Antibody edits against the TGS domain of threonine--tRNA ligase

The target is the TGS domain of Acidobacterium capsulatum threonine--tRNA ligase, the enzyme that attaches threonine to its tRNA. The site combines a helical stretch with neighboring strands and loops, and the binder is an antibody Fv.

Target sequence: KQIQVTLPDGTVKTFPAGTTPFQVAESISPRLAQAAVVARIQTTQPAAATVTAGSEADSKTASEAAMYSAADPGAPRLVDLSTPLEEDVQLALLT

Starting antibody: VH: EVQLVQSGAEVKKPGESLKISCKGSGYTFTNYYIGWVRQMPGKGLEWMGMIYPGSSETYYSEKFKVQVTISADKSISTAYLQWSSLKASDTAMYYCARTYGFFSPLLAYWGQGTLVTVSS VL: DIVMTQTPLSLSVTPGQPASISCRSSQSLVNIYGIDMLHWYLQKPGQSPQLLIYEASDRASGVPDRFSGSGSGTDFTLKISRVEAEDVGVYYCMQSYQLPLTFGQGTKVEIK

A model of the two together, with the target as the first chain:
Amino acid sequence: KQIQVTLPDGTVKTFPAGTTPFQVAESISPRLAQAAVVARIQTTQPAAATVTAGSEADSKTASEAAMYSAADPGAPRLVDLSTPLEEDVQLALLT
Amino acid sequence: EVQLVQSGAEVKKPGESLKISCKGSGYTFTNYYIGWVRQMPGKGLEWMGMIYPGSSETYYSEKFKVQVTISADKSISTAYLQWSSLKASDTAMYYCARTYGFFSPLLAYWGQGTLVTVSS
Amino acid sequence: DIVMTQTPLSLSVTPGQPASISCRSSQSLVNIYGIDMLHWYLQKPGQSPQLLIYEASDRASGVPDRFSGSGSGTDFTLKISRVEAEDVGVYYCMQSYQLPLTFGQGTKVEIK
């Protein structure tokens, strides 16, 4: 299984499921891998989150609530560099 | 210990096919690119392309894209460089190299080289 | 393709003296993380290339501290503070900023 990791500049890299933030850092630069201390991840909103696009049922206020709850992007969270990534994520490597 | 062991020297005639190998050991073969680098006699280094054995994803330098095929057999931890029809101008030393880190393009660990001589 | 230009192409050095090799790229090699994707290799006579310096200034494992790299952007320098007999060979810079990976043409270092 492959996962997509989106970097802060919008670049998307594809990795095997179970890839760690440390390994993502290695793919970019050994220096980055050595300097990073923690990763911030956020579940990438799947394309299926626009599945209701064929129906414009969402109101503006309800869309805000749905955005926080249904988009499964979750709040961004900090994880150890050794944490396996099993799903598509937005990833920032913090030094 | 990371090791890349290449197949032995080859003496061939123009028009013959050839497949040379690079066996990796001491690491997880499928996690790192293997690149191929040509060095013509008395000349510098030229990157030919690379493969990610875990997915078989392959990248070629445009110069070599139609001249060679890069492949891998992950069941025996081996990458290959292959010609369907050799030319005298293919006479060179060929190195395989594993990259430094996971999905990194930085060539770090090198095989001992395979000398290919193509003469009529 | 990014063109890598090395100077000088040949260098003859008295043992114990310093050596300096220049590498210039046709475009900046700094990535979005501020890291110069420029590397140095040594190919000793009859041997495979070996990684010497990566990301402009970091020494690879086992590389003596008499080797140092500096520079950024498009201009990079490899220095050997005191050349020893074992340092003879051809030095190459290589960029990994983008594919295709490209090498400089090499600098042959000899002992005189």

Antibody residues carry H: or L: for the heavy or light chain and are numbered sequentially along each chain; target residues have no prefix. Every structure and outcome here comes from a predictive model, and none from a laboratory measurement.

At the start, CDR-H3 lies against target F15 and P16 and reaches along the helical stretch to P30. CDR-L1 touches D9, I28, S29 and L32, while CDR-L2 faces S29, P30 and R31. Each mutant is made from the best design so far and compared with it, and its edits are kept only where stated.

1. What happens with H:F103Q + H:A108L, both in CDR-H3? Result: Predicted affinity is higher, and both edits are kept. Glutamine still rests on F15 but gives up the phenylalanine's contact with P16, and H:108 has no steady target contact either way. Elsewhere, H:F102 gains packing on E26 and L:I35 on R31, while L:Y54 loses a hydrogen bond to Q34. The loop may settle better overall, but neither edit can be credited alone.

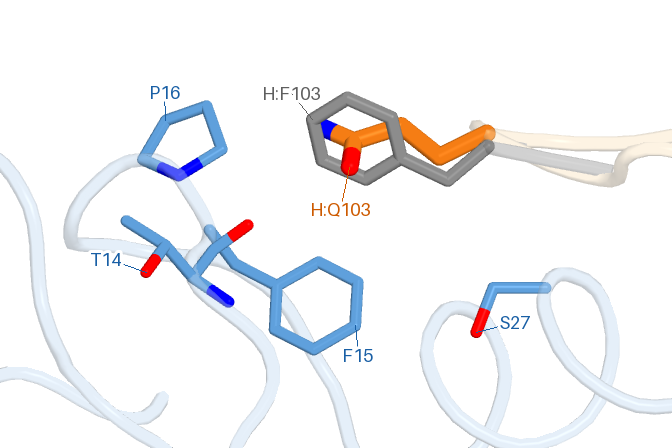
H:F103Q with target T14, F15, P16 and S27; close-ups show the old side chain in gray, the new one in orange and target residues in blue. Each close-up shows one of several predicted models, with close polar atoms joined by dashes; the description keeps to bonds found in a majority of the models.

2. How does CDR-L2 respond to L:E55F + L:S57Y? Result: The calculation strongly disfavors the pair. L:E55 ordinarily lies against S29, P30 and R31, hydrogen bonds to S29 and R31, and forms a salt bridge with R31, to which L:S57 also hydrogen bonds. The mutant cannot be placed reliably, so its contacts are unknown. Bulky rings probably make poor substitutes for this polar network.

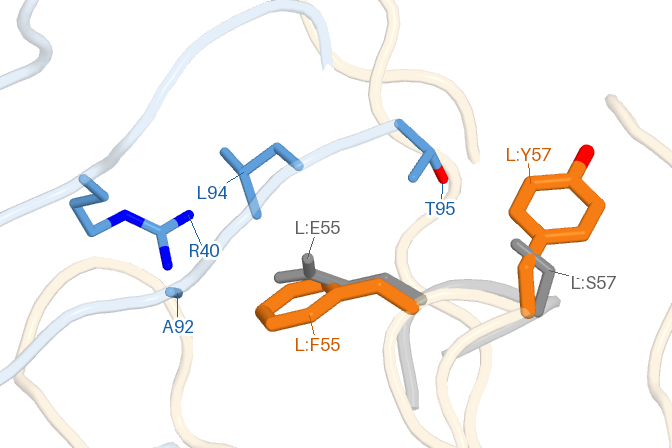
L:E55F + L:S57Y, with the earlier binder overlaid on the new pose, and target R40, A92, L94 and T95.

3. What does H:P105Y + L:I35L do in CDR-H3 and CDR-L1? Result: This mutant is predicted to bind more weakly. The proline only grazes S27, and tyrosine finds no lasting partner. Leucine at L:35 keeps R31 but loses L32. H:F102 also leaves T19, although H:Y100 gains E26 and L:I32 gains target L7 and T11. Isoleucine's branching may suit L32 better, but either edit could be responsible.

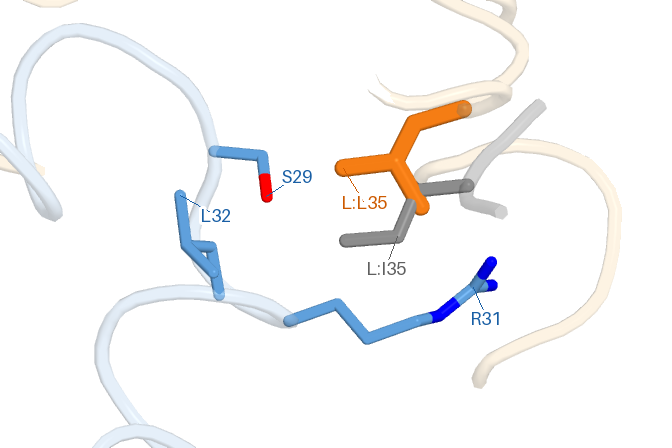
L:I35L with target S29, R31 and L32.

4. What follows from H:Q103H + L:Y54F, the latter in the framework beside CDR-L2? Result: Predicted affinity is lower. Histidine stays on F15 and phenylalanine on P30, just as their predecessors do, so direct contacts do not explain the drop. The cost may be indirect, since H:F102 loses its packing on T19 and E26.

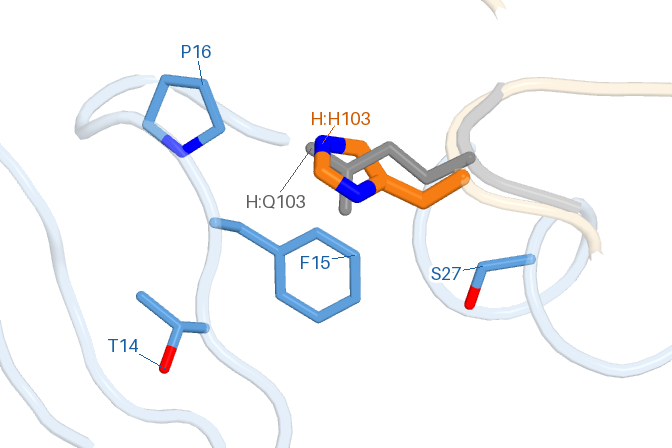
H:Q103H with target T14, F15, P16 and S27.

5. How does H:F102Y + L:M37L compare? Result: Predicted affinity is about the same, and the edits are not kept. Like phenylalanine, tyrosine lies against F15, T19, Q23 and E26, with a main-chain hydrogen bond to the S27 backbone. It adds a hydrogen bond to T19 and, through its backbone, one to E26. In CDR-L1, methionine brushes I28 and S29, leucine brushes only I28, and nearby L:I35 loses L32. Gains and losses may cancel, or all may be minor.

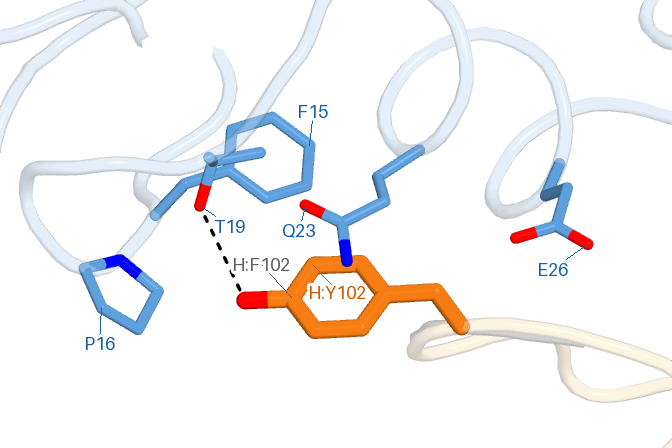
H:F102Y with target F15, P16, T19, Q23 and E26.

6. What does L:E55H do on its own? Result: It is predicted to destabilize the complex greatly. The glutamate's well-defined grip on S29, P30 and R31 gives way to an uncertain placement of the antibody. Histidine can form hydrogen bonds, but it has a different shape and no negative charge to pair with R31. This single edit suggests that polarity alone is not enough here.

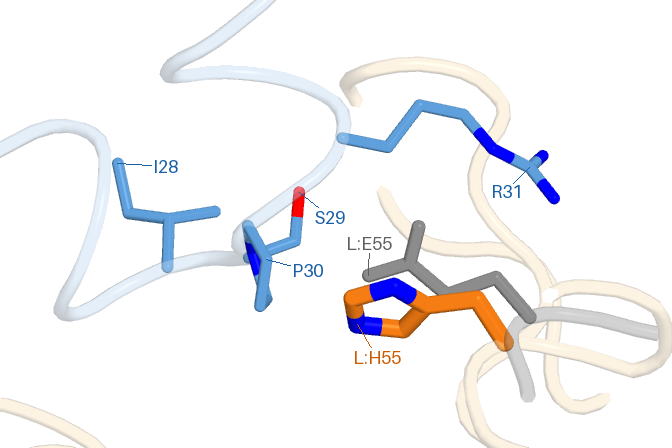
L:E55H with target I28, S29, P30 and R31.

7. What comes of H:E57L + H:F102V, in CDR-H2 and CDR-H3? Result: The mutant is predicted to bind far more weakly. H:57 loses only a glancing contact with Q2. Valine at H:102 keeps F15 but loses T19, Q23, E26 and the backbone bond to S27. R31 also loses its salt bridge with L:E55 and its packing with L:I35. New hydrogen bonds from H:Q103 to K13 and T14, and packing of H:Y100 on E26, do not compensate. Valine is probably too short to span strand and helix, though that edit is not tested alone.

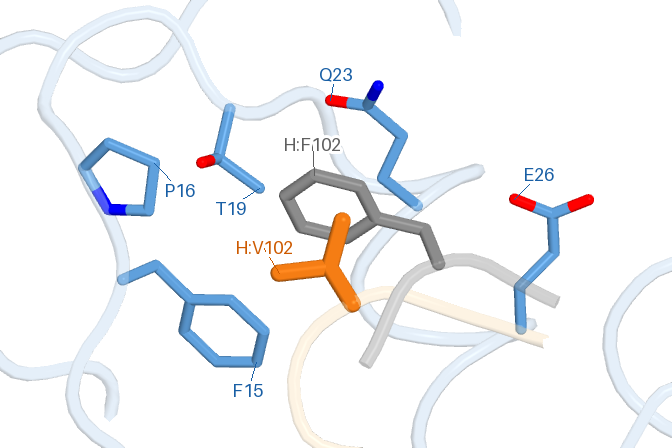
H:F102V with target F15, P16, T19, Q23 and E26.

8. What is the effect of H:Q103K? Result: The calculation slightly favors it, and the lysine is carried forward. It packs against F15 as glutamine does and adds a hydrogen bond to the backbone of T14, while H:Y52 in CDR-H2 comes to rest on P16. Lysine plausibly suits this strand because its long carbon chain can lie along a ring while its amine reaches a backbone carbonyl.

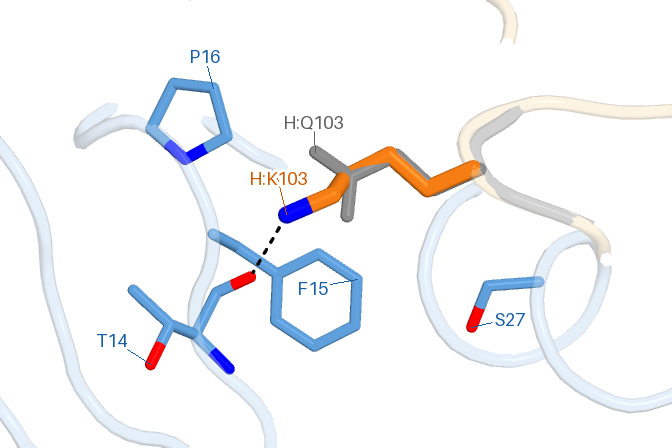
H:Q103K with target T14, F15, P16 and S27.

9. How does H:P105L + L:I32H fare? Result: The pair is predicted to destabilize the complex. Leucine lacks the proline's faint contact with S27, while histidine in CDR-L1 keeps the packing on D9 and adds a hydrogen bond to it. Hydrogen bonds also appear from the H:F102 backbone to E26 and from L:Y54 to Q34. However, H:Y52 leaves P16, H:K103 loses its bond to T14, and H:S104 leaves S27. The added bonds apparently do not make up for the disturbed heavy chain.

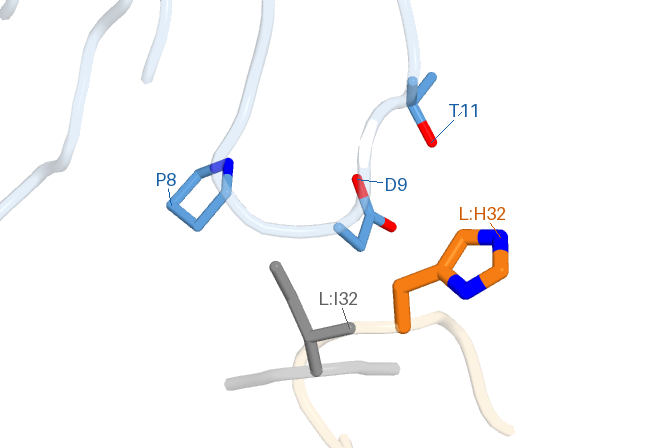
L:I32H with target P8, D9 and T11.

10. What about H:Y100F + H:K103Q, both in CDR-H3? Result: The calculation disfavors this mutant. The ring at H:100 sits on P30 with or without its hydroxyl. Glutamine keeps F15 but loses the T14 hydrogen bond, and both H:Y52 and H:F102 lose P16. Undoing mutant 8 probably explains part of the drop, and the missing hydroxyl's share is unclear.

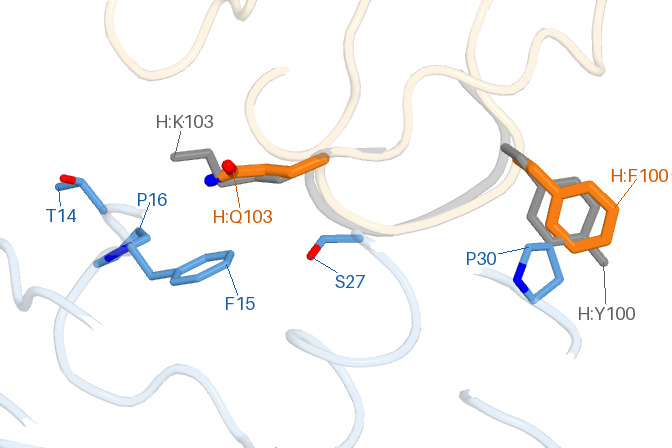
H:Y100F + H:K103Q with target T14, F15, P16, S27 and P30.

11. Where does H:S104H + L:E55D lead? Result: Predicted affinity is much lower. Beforehand, H:S104 in CDR-H3 lies against S27 and L:E55 engages S29 through R31; afterward, no dependable arrangement emerges. Aspartate keeps the charge but is a carbon shorter, so it may not reach the same partners. Histidine could also crowd S27, and the two explanations cannot be separated.

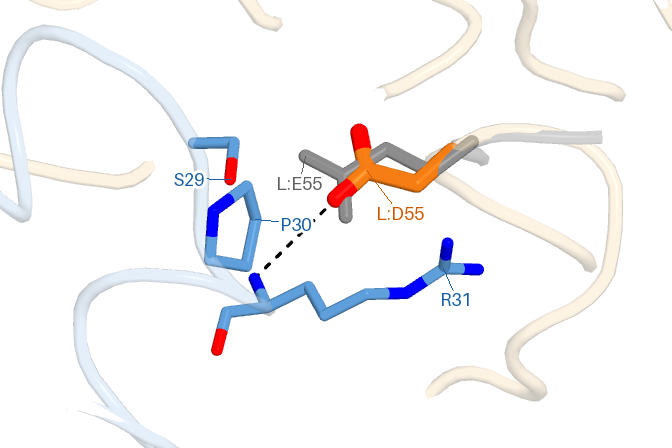
L:E55D with target S29, P30 and R31.

12. What happens with L:E55F + L:D58Q in CDR-L2? Result: The antibody is predicted to bind much more weakly. Both original side chains form salt bridges with R31, and both replacements are neutral. The new complex is too uncertain for its contacts to be read, but leaving the arginine without these acidic partners is a likely cause.

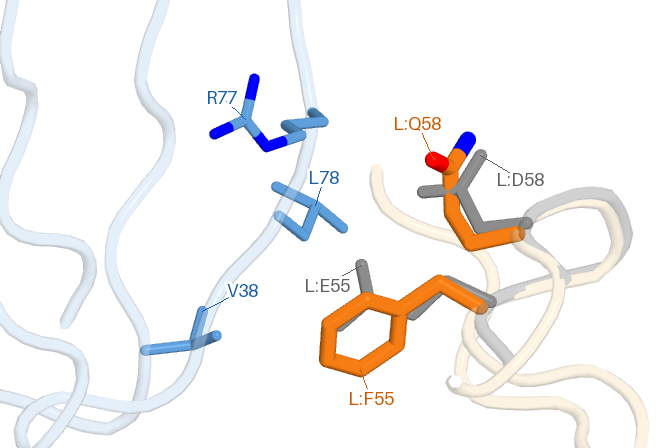
L:E55F + L:D58Q, with the earlier binder overlaid on the new pose, and target V38, R77 and L78.

13. What does L:I32V do in CDR-L1? Result: Predicted affinity is essentially unchanged, so isoleucine stays. Valine packs against D9 as isoleucine does, suggesting that the extra carbon contributes little. H:S104 loses its contact with S27 without evident cost.

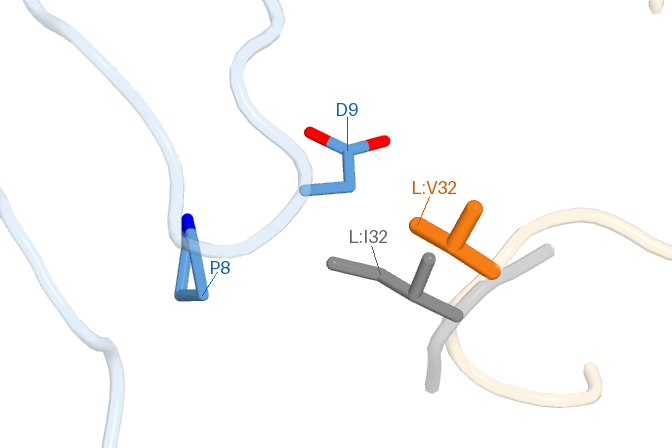
L:I32V with target P8 and D9.

14. How does CDR-H3 respond to H:Y100K + H:P105T? Result: The mutant is predicted to bind more tightly and becomes the best design so far. Lysine takes over the tyrosine's packing on P30, and threonine has no steady contact where proline skims S27. These contacts do not explain the gain. A positive charge near the acidic E26, or a loop freed from proline's constraint, might help, but neither edit is isolated.

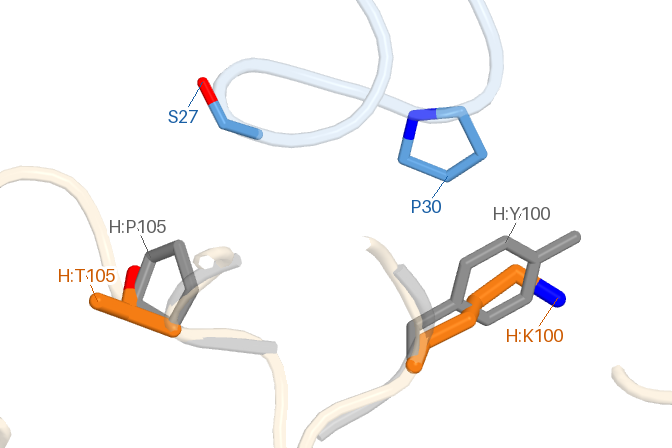
H:Y100K + H:P105T with target S27 and P30.

15. What is the effect of L:E55W? Result: It is heavily disfavored by the calculation. With tryptophan replacing the glutamate that holds S29, P30 and R31, the antibody's position on the target becomes doubtful. The large, neutral ring cannot form the salt bridge and probably does not fit the same space.

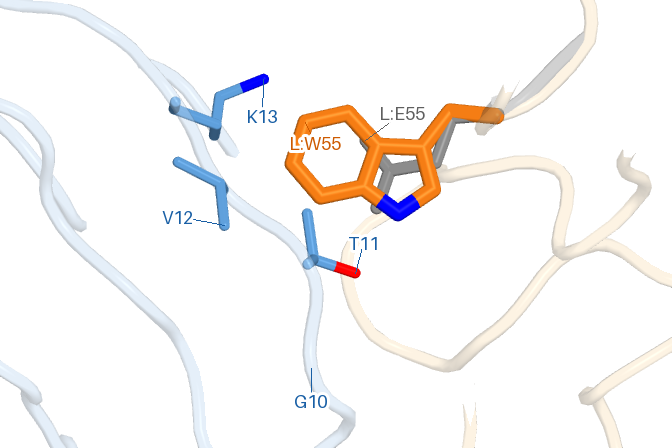
L:E55W, with the earlier binder overlaid on the new pose, and target G10, T11, V12 and K13.

16. What comes of H:Y33H + H:L108A, in CDR-H1 and CDR-H3? Result: The pair is predicted to stabilize the complex slightly, and both edits are kept, returning H:108 to its starting alanine. Neither position touches the target consistently, before or after. The contacts therefore offer no explanation, though a subtle effect on loop shape is possible.

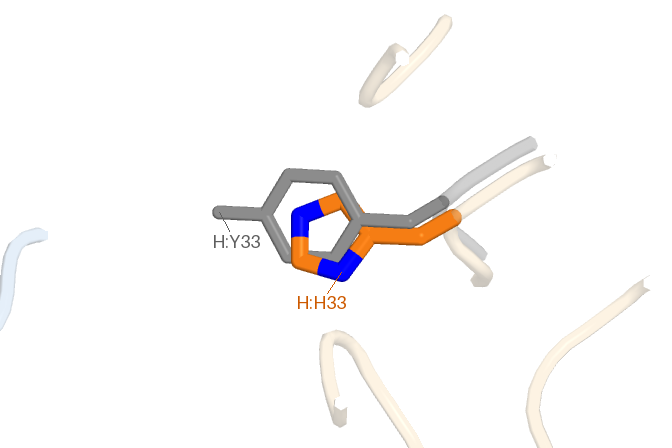
H:Y33H, with no target residue near enough to be drawn.

17. How does H:K100Y + H:K103Q compare? Result: Predicted affinity is lower, so both lysines stay. Packing on P30 and F15 persists, but the hydrogen bond to the T14 backbone disappears, as does the contact of H:Y52 with P16. The same losses in mutant 10 point to H:103 for part of the cost, while the role of H:100 remains unresolved.

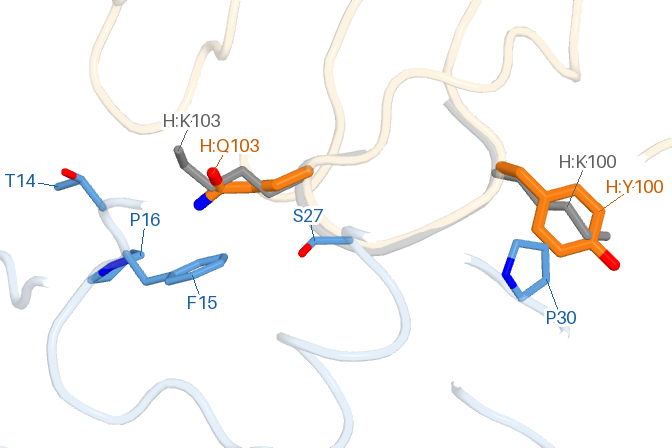
H:K100Y + H:K103Q with target T14, F15, P16, S27 and P30.

The best design overall is mutant 16, which is predicted to bind far more tightly than the start and has a confidently modelled interface. It differs from the start by H:Y33H + H:Y100K + H:F103K + H:P105T, with the light chain unchanged.

Final antibody: VH: EVQLVQSGAEVKKPGESLKISCKGSGYTFTNYHIGWVRQMPGKGLEWMGMIYPGSSETYYSEKFKVQVTISADKSISTAYLQWSSLKASDTAMYYCARTKGFKSTLLAYWGQGTLVTVSS VL: DIVMTQTPLSLSVTPGQPASISCRSSQSLVNIYGIDMLHWYLQKPGQSPQLLIYEASDRASGVPDRFSGSGSGTDFTLKISRVEAEDVGVYYCMQSYQLPLTFGQGTKVEIK

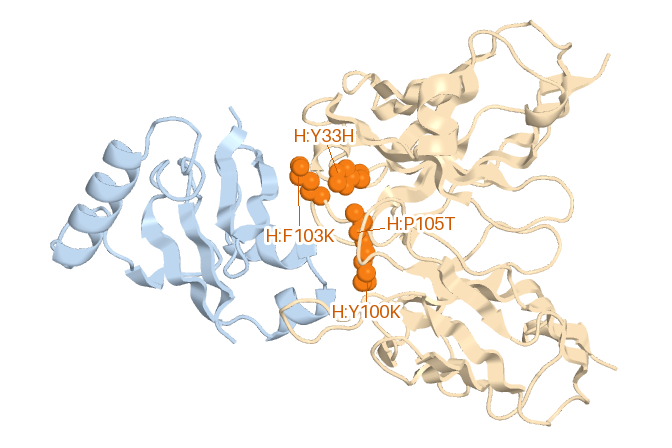
The whole final complex, with the target in pale blue, the binder in pale orange and the side chains that differ from the start as orange spheres.

What does this target want from a binder? Above all, the predictions favor glutamate at L:55, whose charge and reach appear to suit S29, P30 and R31, with L:S57 and L:D58 completing the polar surroundings of the arginine. They also favor an aromatic ring at H:102, phenylalanine or apparently tyrosine, spanning from F15 to Q23 and E26 while its backbone bonds to S27.

Around these anchors, lysine is slightly preferred to glutamine at H:103, where it touches F15 and reaches the T14 backbone. Lysine at H:100, on P30, is favored together with threonine at H:105. H:L106 and L:Y54 also cover P30, and L:Y33 and L:I35 supply hydrophobic packing around L32. Either isoleucine or valine serves at L:32.

The predictions argue most strongly against a ring at L:55. With less certainty, because these edits come in pairs, they also argue against shortening L:55 to aspartate, shrinking H:102 to valine, or placing tyrosine or leucine at H:105. They favor a new hydrogen bond most clearly when the surrounding contacts stay in place.